# Side-chain changes in a nanobody modelled against a dinitrogenase cofactor biosynthesis domain

A glutamate at the end of a helix was the most distinctive residue of the site, lying between a charged helical surface and a group of valines on neighbouring strands. The target was a bacterial dinitrogenase iron-molybdenum cofactor biosynthesis domain-containing protein, possibly a single domain of it, and the binder was a 121-residue nanobody. All structures and binding effects were computed, and none was measured.

Target sequence: MALTHWGFIYTAAGSAAGGEVNVVDTGRCRTVLVGVGRPEEGVEAARRLVEEGVQLIELCGGFGPVWAGRVIEAIGGAVPVGTVGYGPEAVDQVHAIFS

Starting nanobody: QVQLVESGGGLVQAGGSLRLSCAASGFIPDSAVMHWYRQAPGKEREWVAAIIRSNGNTHYADSVKGRFTISRDNAKNTVYLQMNSLKPEDTAVYYCNVFFIDSSNKWVRYWGQGTQVTVSS

The predicted pose of the binder on its target:
Amino acid sequence: MALTHWGFIYTAAGSAAGGEVNVVDTGRCRTVLVGVGRPEEGVEAARRLVEEGVQLIELCGGFGPVWAGRVIEAIGGAVPVGTVGYGPEAVDQVHAIFS
Amino acid sequence: QVQLVESGGGLVQAGGSLRLSCAASGFIPDSAVMHWYRQAPGKEREWVAAIIRSNGNTHYADSVKGRFTISRDNAKNTVYLQMNSLKPEDTAVYYCNVFFIDSSNKWVRYWGQGTQVTVSS
Repeated sequence: MALTHWGFIYTAAGSAAGGEVNVVDTGRCRTVLVGVGRPEEGVEAARRLVEEGVQLIELCGGFGPVWAGRVIEAIGGAVPVGTVGYGPEAVDQVHAIFS
Repeated sequence: QVQLVESGGGLVQAGGSLRLSCAASGFIPDSAVMHWYRQAPGKEREWVAAIIRSNGNTHYADSVKGRFTISRDNAKNTVYLQMNSLKPEDTAVYYCNVFFIDSSNKWVRYWGQGTQVTVSS
């Protein structure tokens, strides 16, 4: 089995209510990108991605482990959920960006 | 603009079989997912099965795995639910649903009116 359909949820200030959806389809892989204003909105976005039939969901680093866990619980573990993390070497750089 | 019409419901004895149909009219993209849901009296609507139109991949709720089979005929724009080894707890109104992202990048869904399935012991 190959990855042919997956979703990515990212946080971006100014995202419309209900999310900003964009689809990139190469003919071999359908990627559904969903931009949300806050991590809590990612829960409903994840439910919609599961309903669309994705094989997995990835979350941007704006989610953190608490919201990743809430996403997993909300979809009942229906598909794998991954998230972005930074190592300790990036702490100062990440702090500078988000402060 | 999409209309879904379910048919094939009825009364059947436990252990019996029924085949539900859902005929769709209007434009449905290949990426759409067709779903069956059911709702028993006094209970919340629950998801039963799904099929992706483009590749035929299927998914089932645990309560129906091994007994129900979802299938599609894209030429007829129709989805089927073959229900075998029916139990009284399968009694419900069964709804067809389509879910997809439209040309304006919005998630949309349409529901049929439902068809009653009654399983007597």

Residues were numbered sequentially along each chain, without an antibody numbering scheme. Initially, the nanobody's CDR1 lay against target R30, E51 and that glutamate, E52, while CDR3 spanned the helix and the valines. Each candidate carried one change to the nanobody and was compared with the working design, the best obtained up to that point.

## 1. F100L

F100, in CDR3, had no persistent contact with the target. With leucine in its place, predicted binding was weaker, and the change was dropped. The complex could not be modelled reliably. The contacts offered no explanation, although the ring may have supported the shape of the loop.

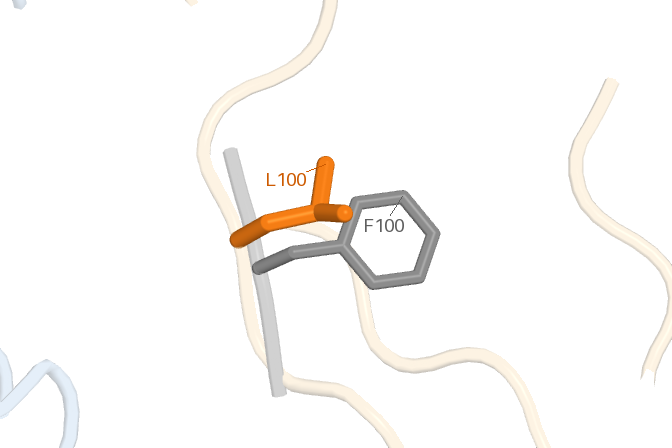
F100L, with no target residue near enough to draw; close-ups show the old side chain in gray, the new one in orange and target residues in blue. Only one of the repeated predictions is pictured each time, with dashes for its possible hydrogen bonds; the discussion ignores those that don't recur across predictions.

## 2. V33K

V33, in CDR1, rested against target E52. The predicted effect of lysine was positive, and V33K entered the working design. K33 hydrogen-bonded to the backbone of target V50, made a backbone-to-backbone bond with E52 and touched G53. Binder I101 also gained backbone bonds to target R30 and E52. Lysine probably suited the helix end, where exposed carbonyls can accept hydrogen bonds from a long, positively charged side chain.

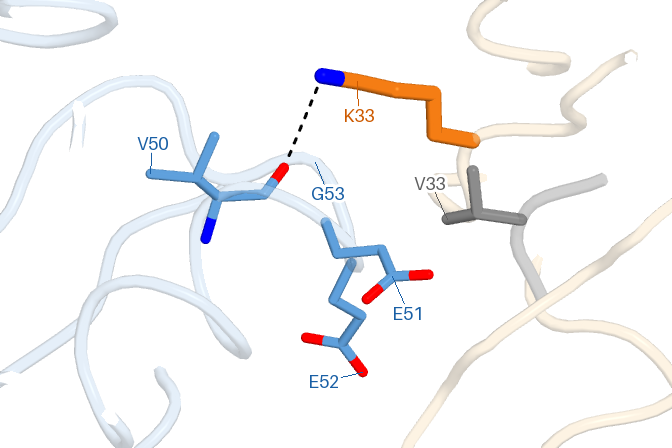
V33K beside target V50, E51, E52 and G53.

## 3. W107M

W107, in CDR3, covered target V21, R48, L49 and E52. Computed binding went down sharply with methionine, so tryptophan was retained. No dependable binding arrangement emerged. A thin, flexible side chain presumably could not replace a broad ring spanning both strand and helix.

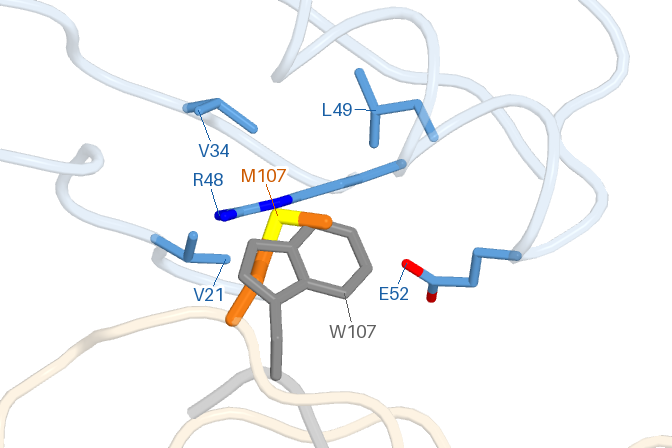
W107M near target V21, V34, R48, L49 and E52.

## 4. S31E

S31, in CDR1, lay against target H5. Glutamate was expected to enhance affinity and was carried forward. E31 kept that contact and added a backbone hydrogen bond to H5, despite approaching the like-charged target D25. The gain may have come from better seating of the backbone rather than from the charge.

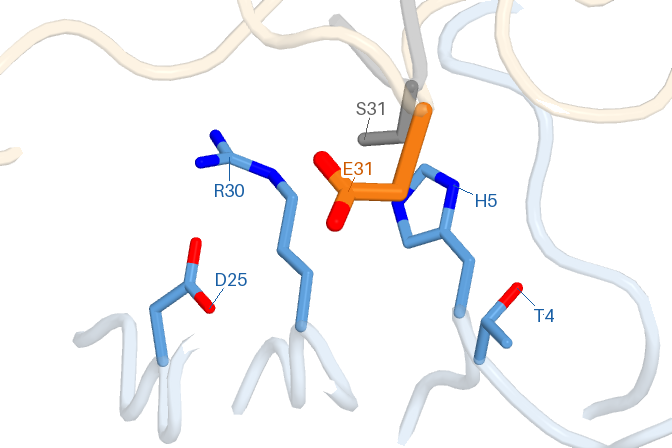
S31E with target T4, H5, D25 and R30.

## 5. A32L

A32, in CDR1, only grazed target E52. Predicted binding was stronger with leucine, which joined the working design. L32 settled against target R30 and E52, while binder P29 lost its contact with R30. Both target residues have hydrocarbon stems beneath their charged tips, and the larger nonpolar side chain probably covered these better.

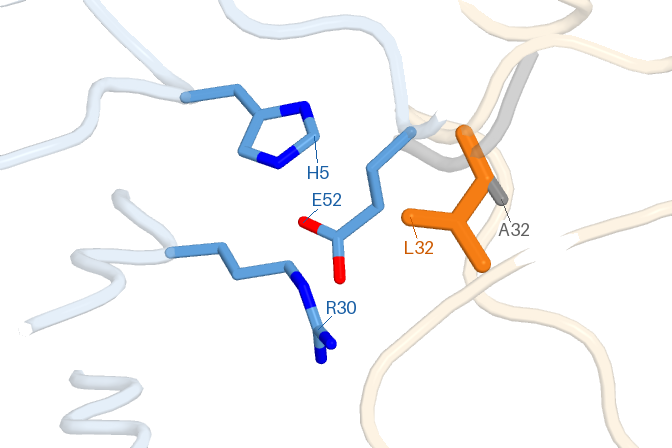
A32L among target H5, R30 and E52.

## 6. L32P

Binder L32, in contact with target R30 and E52, was changed to proline. The predicted effect was strongly negative, and leucine stayed. P32 touched the same residues, and binder P29 returned to R30, so the contacts did not account for the loss. Proline's constrained backbone and missing amide hydrogen may have disturbed CDR1 between its hydrogen-bonding neighbours.

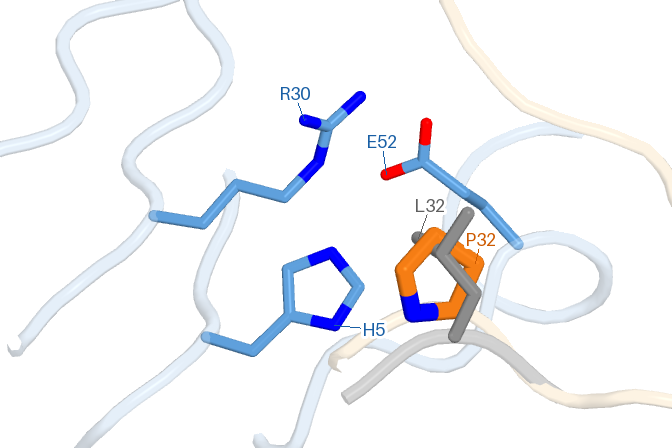
L32P with target H5, R30 and E52.

## 7. L32I

The same leucine, still against target R30 and E52, was next replaced by isoleucine. Computed binding was essentially unchanged, and the working design kept L32. I32 preserved both contacts, suggesting that nonpolar bulk mattered here more than the position of the branch.

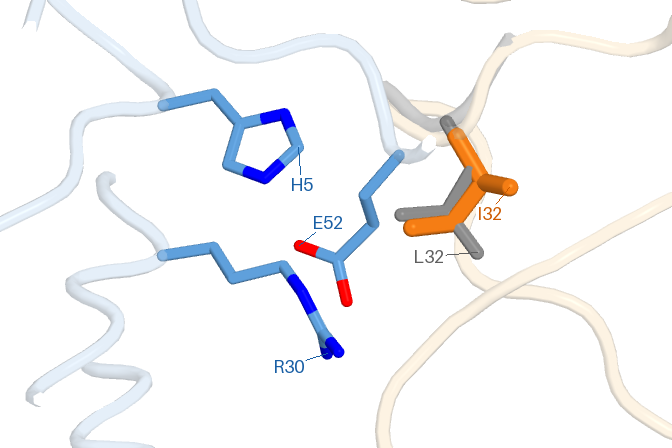
L32I with target H5, R30 and E52.

## 8. I101G

I101, in CDR3, contacted target V21, V23 and V32, and formed backbone hydrogen bonds with R30 and E52. Computed binding went up with glycine, and the change was adopted. G101 gave up the valine contacts but kept the backbone bonds. Binder K33 gained contact with target E52, and W107 gained V34 while leaving E52. Isoleucine, which branches next to the backbone, may have restricted how the loop settled.

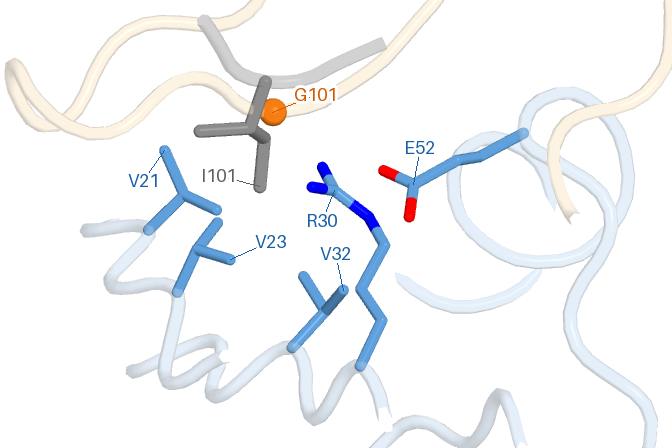
I101G beside target V21, V23, R30, V32 and E52.

## 9. K33V

Binder K33 bonded to the backbones of target V50 and E52 and lay against E52 and G53. Restoring valine was expected to reduce affinity substantially, so lysine remained. V33 kept only the backbone bond with E52. Binder H35 also lost its packing against target E51, and framework Y37 its hydrogen bond to that residue. Lysine therefore appeared to secure a wider stretch of the interface.

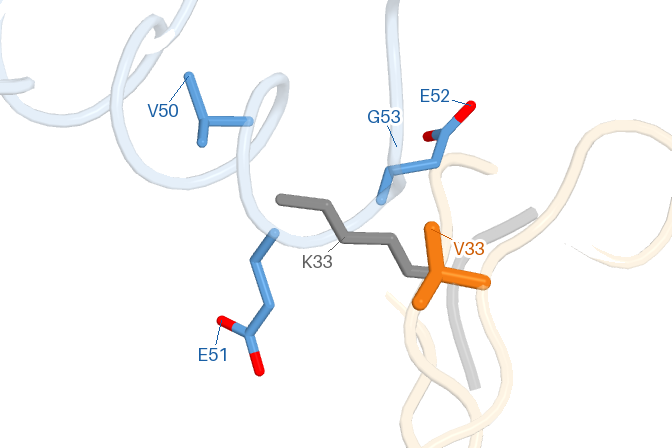
K33V beside target V50, E51, E52 and G53.

## 10. K33S

K33, with the same contacts around the target's helix end, was changed to serine. Predicted binding was much weaker, and the candidate was set aside. Its placement on the target was uncertain. Serine can donate a hydrogen bond but, like valine, is short and uncharged, which suggested that the position needed lysine's reach, its charge or both.

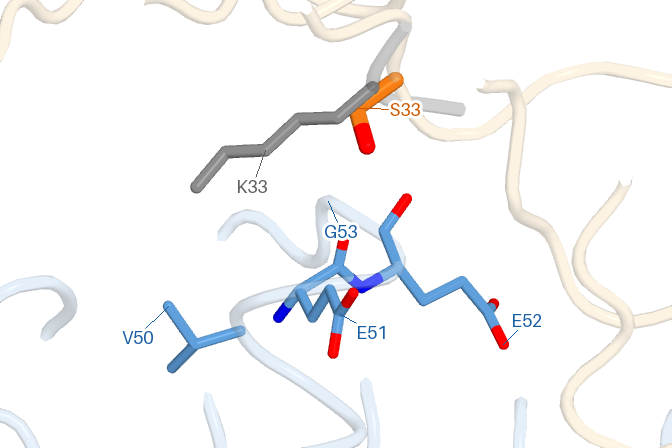
K33S laid onto the earlier design's pose, with target V50, E51, E52 and G53.

## 11. F99E

F99, in CDR3, lay across target R48 and E51. Glutamate had a negative predicted effect and was not kept. E99 formed a salt bridge with R48 but sat near the like-charged E51. Binder R109 lost its own salt bridge to E51 and approached R48. The new ion pair apparently did not compensate for these repulsions and the missing ring.

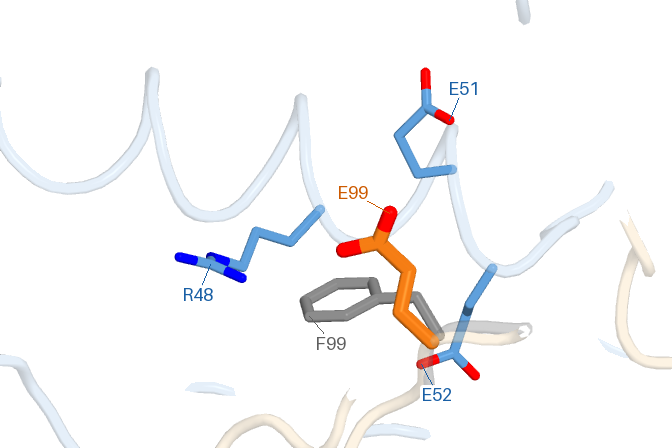
F99E facing target R48, E51 and E52.

## 12. E31Q

Binder E31 made a backbone bond to target H5, touched H5 and R30, and lay near D25. With glutamine, the predicted effect was neutral, and E31 was retained. Q31 kept the H5 interactions, losing both the R30 contact and the like-charge pairing with D25. These differences may have cancelled, and a negative charge seemed unnecessary.

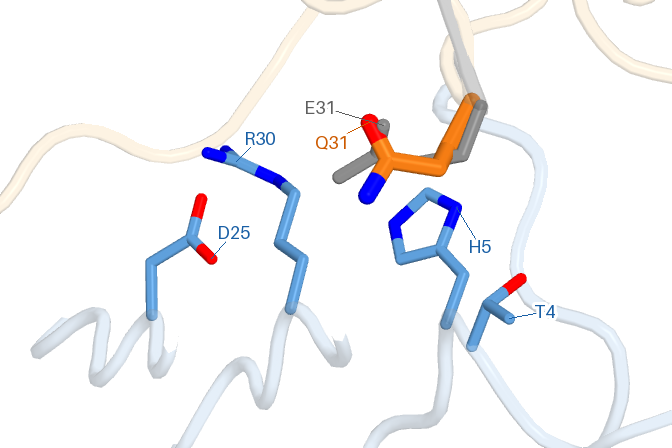
E31Q with target T4, H5, D25 and R30.

## 13. G101L

Binder G101 engaged target R30 and E52 through backbone bonds alone. Leucine left predicted binding about the same, so glycine stayed. L101 kept those bonds and contacted target V21, N22, V23 and V32, while binder W107 shifted from V34 and L49 to V32. The position evidently had room for a large side chain. The earlier gain from glycine may thus have reflected isoleucine's particular shape rather than its size.

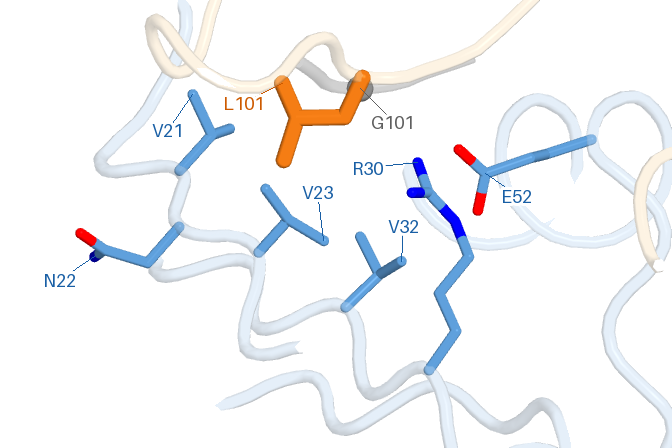
G101L beside target V21, N22, V23, R30, V32 and E52.

## 14. D102E

D102, in CDR3, made only marginal contact with target V23. Lengthening it to glutamate was not expected to alter affinity appreciably, and aspartate was kept. E102 merely brushed target V21 and V23, nonpolar residues that probably offered little to either acid.

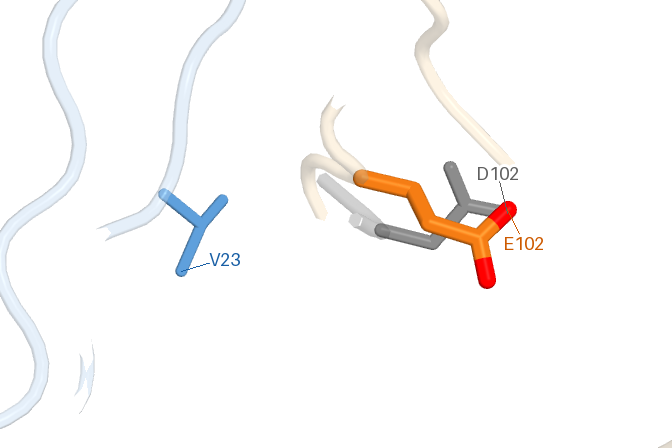
D102E near target V23.

## 15. E31N

Binder E31, against target H5 and R30 and close to D25, was changed to asparagine. Computed binding held roughly level, and the working design was unchanged. N31 retained the H5 interactions and bonded to the backbone of target T4. Binder N105 gained bonds to target N22 and V23, while W107 lost L49. The additional bonds brought no net benefit, and the backbone bond to H5, shared by glutamate, glutamine and asparagine, seemed the relevant feature.

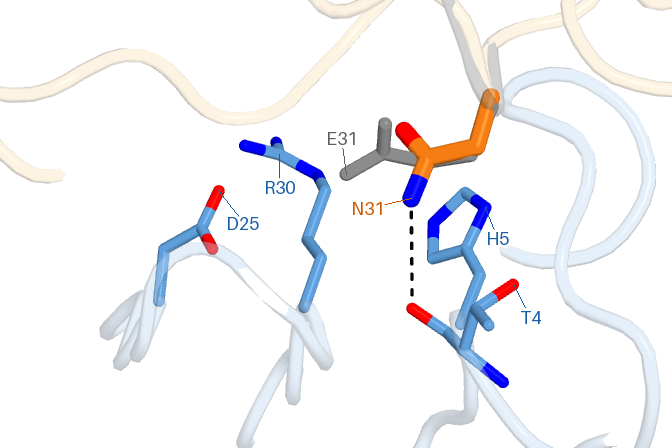
E31N with target T4, H5, D25 and R30.

## 16. F100D

By this stage, binder F100 rested against target E52. The predicted effect of aspartate was large and negative, so phenylalanine remained. D100 formed a salt bridge with target R30 but brought its charge close to E52, which also lost its side-chain contact with binder K33. Repulsion probably contributed, although the earlier result with leucine suggested that the ring itself also mattered.

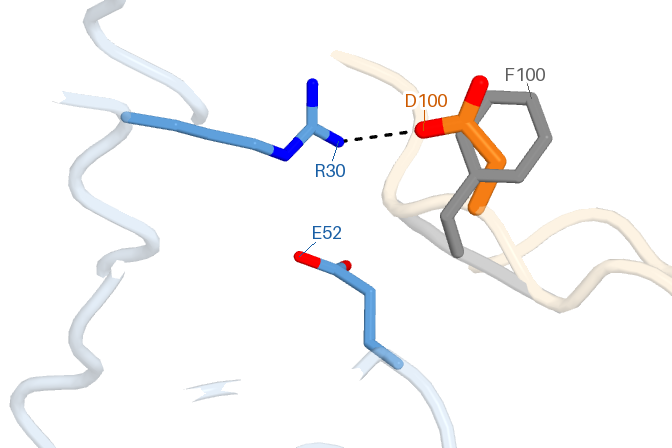
F100D with target R30 and E52.

## 17. H35F

H35, in CDR1, touched target E51 and hydrogen-bonded to its backbone. Phenylalanine was expected to reduce affinity and was not adopted. F35 still touched E51 but could not form the bond. The bond from binder Y37 to E51 and the packing of K33 against target E52 were also lost. Histidine's polar ring probably helped organize this region.

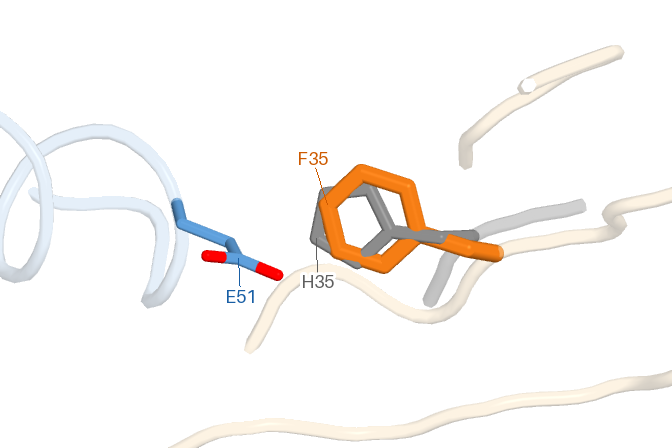
H35F beside target E51.

## Final design and preferences of the site

The best design overall carried S31E+A32L+V33K+I101G. Its predicted binding was much stronger than that of the starting nanobody, and its interface was modelled with confidence.

Final nanobody: QVQLVESGGGLVQAGGSLRLSCAASGFIPDELKMHWYRQAPGKEREWVAAIIRSNGNTHYADSVKGRFTISRDNAKNTVYLQMNSLKPEDTAVYYCNVFFGDSSNKWVRYWGQGTQVTVSS

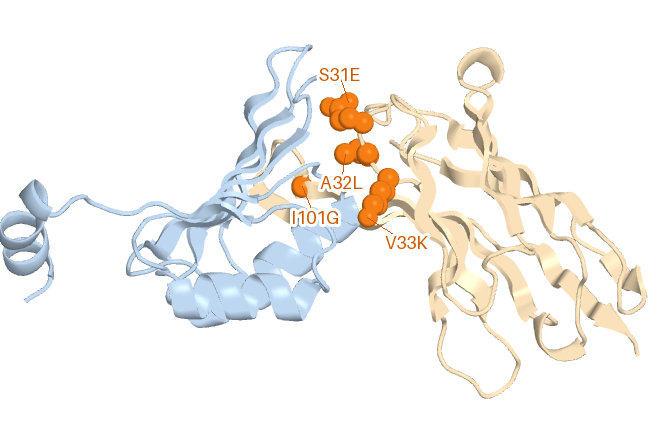
The whole final complex, with the target in pale blue, the binder in pale orange and the side chains that differ from the start as orange spheres.

The predictions favored a binder that gripped the target's helix end through hydrogen bonds to its backbone. This called for lysine at binder position 33, reaching target V50, and histidine at 35, with binder Y37 and R109 also engaging target E51. Position 32 suited leucine or isoleucine against target R30 and E52. Aromatic side chains were preferred in CDR3: F99 over target R48 and E51, F100 beside E52, and W107 across V21, V34, R48 and L49.

Binder positions 31 and 101 appeared to contribute mainly through backbone bonds, accepting glutamate, glutamine or asparagine at the former and glycine or leucine at the latter. Position 102 tolerated either acid. The predictions disfavored proline at 32, short side chains at 33, a nonpolar ring at 35 and loss of the CDR3 aromatics. They also weighed against acids at 99 or 100, where a salt bridge to a target arginine came with a target glutamate close by.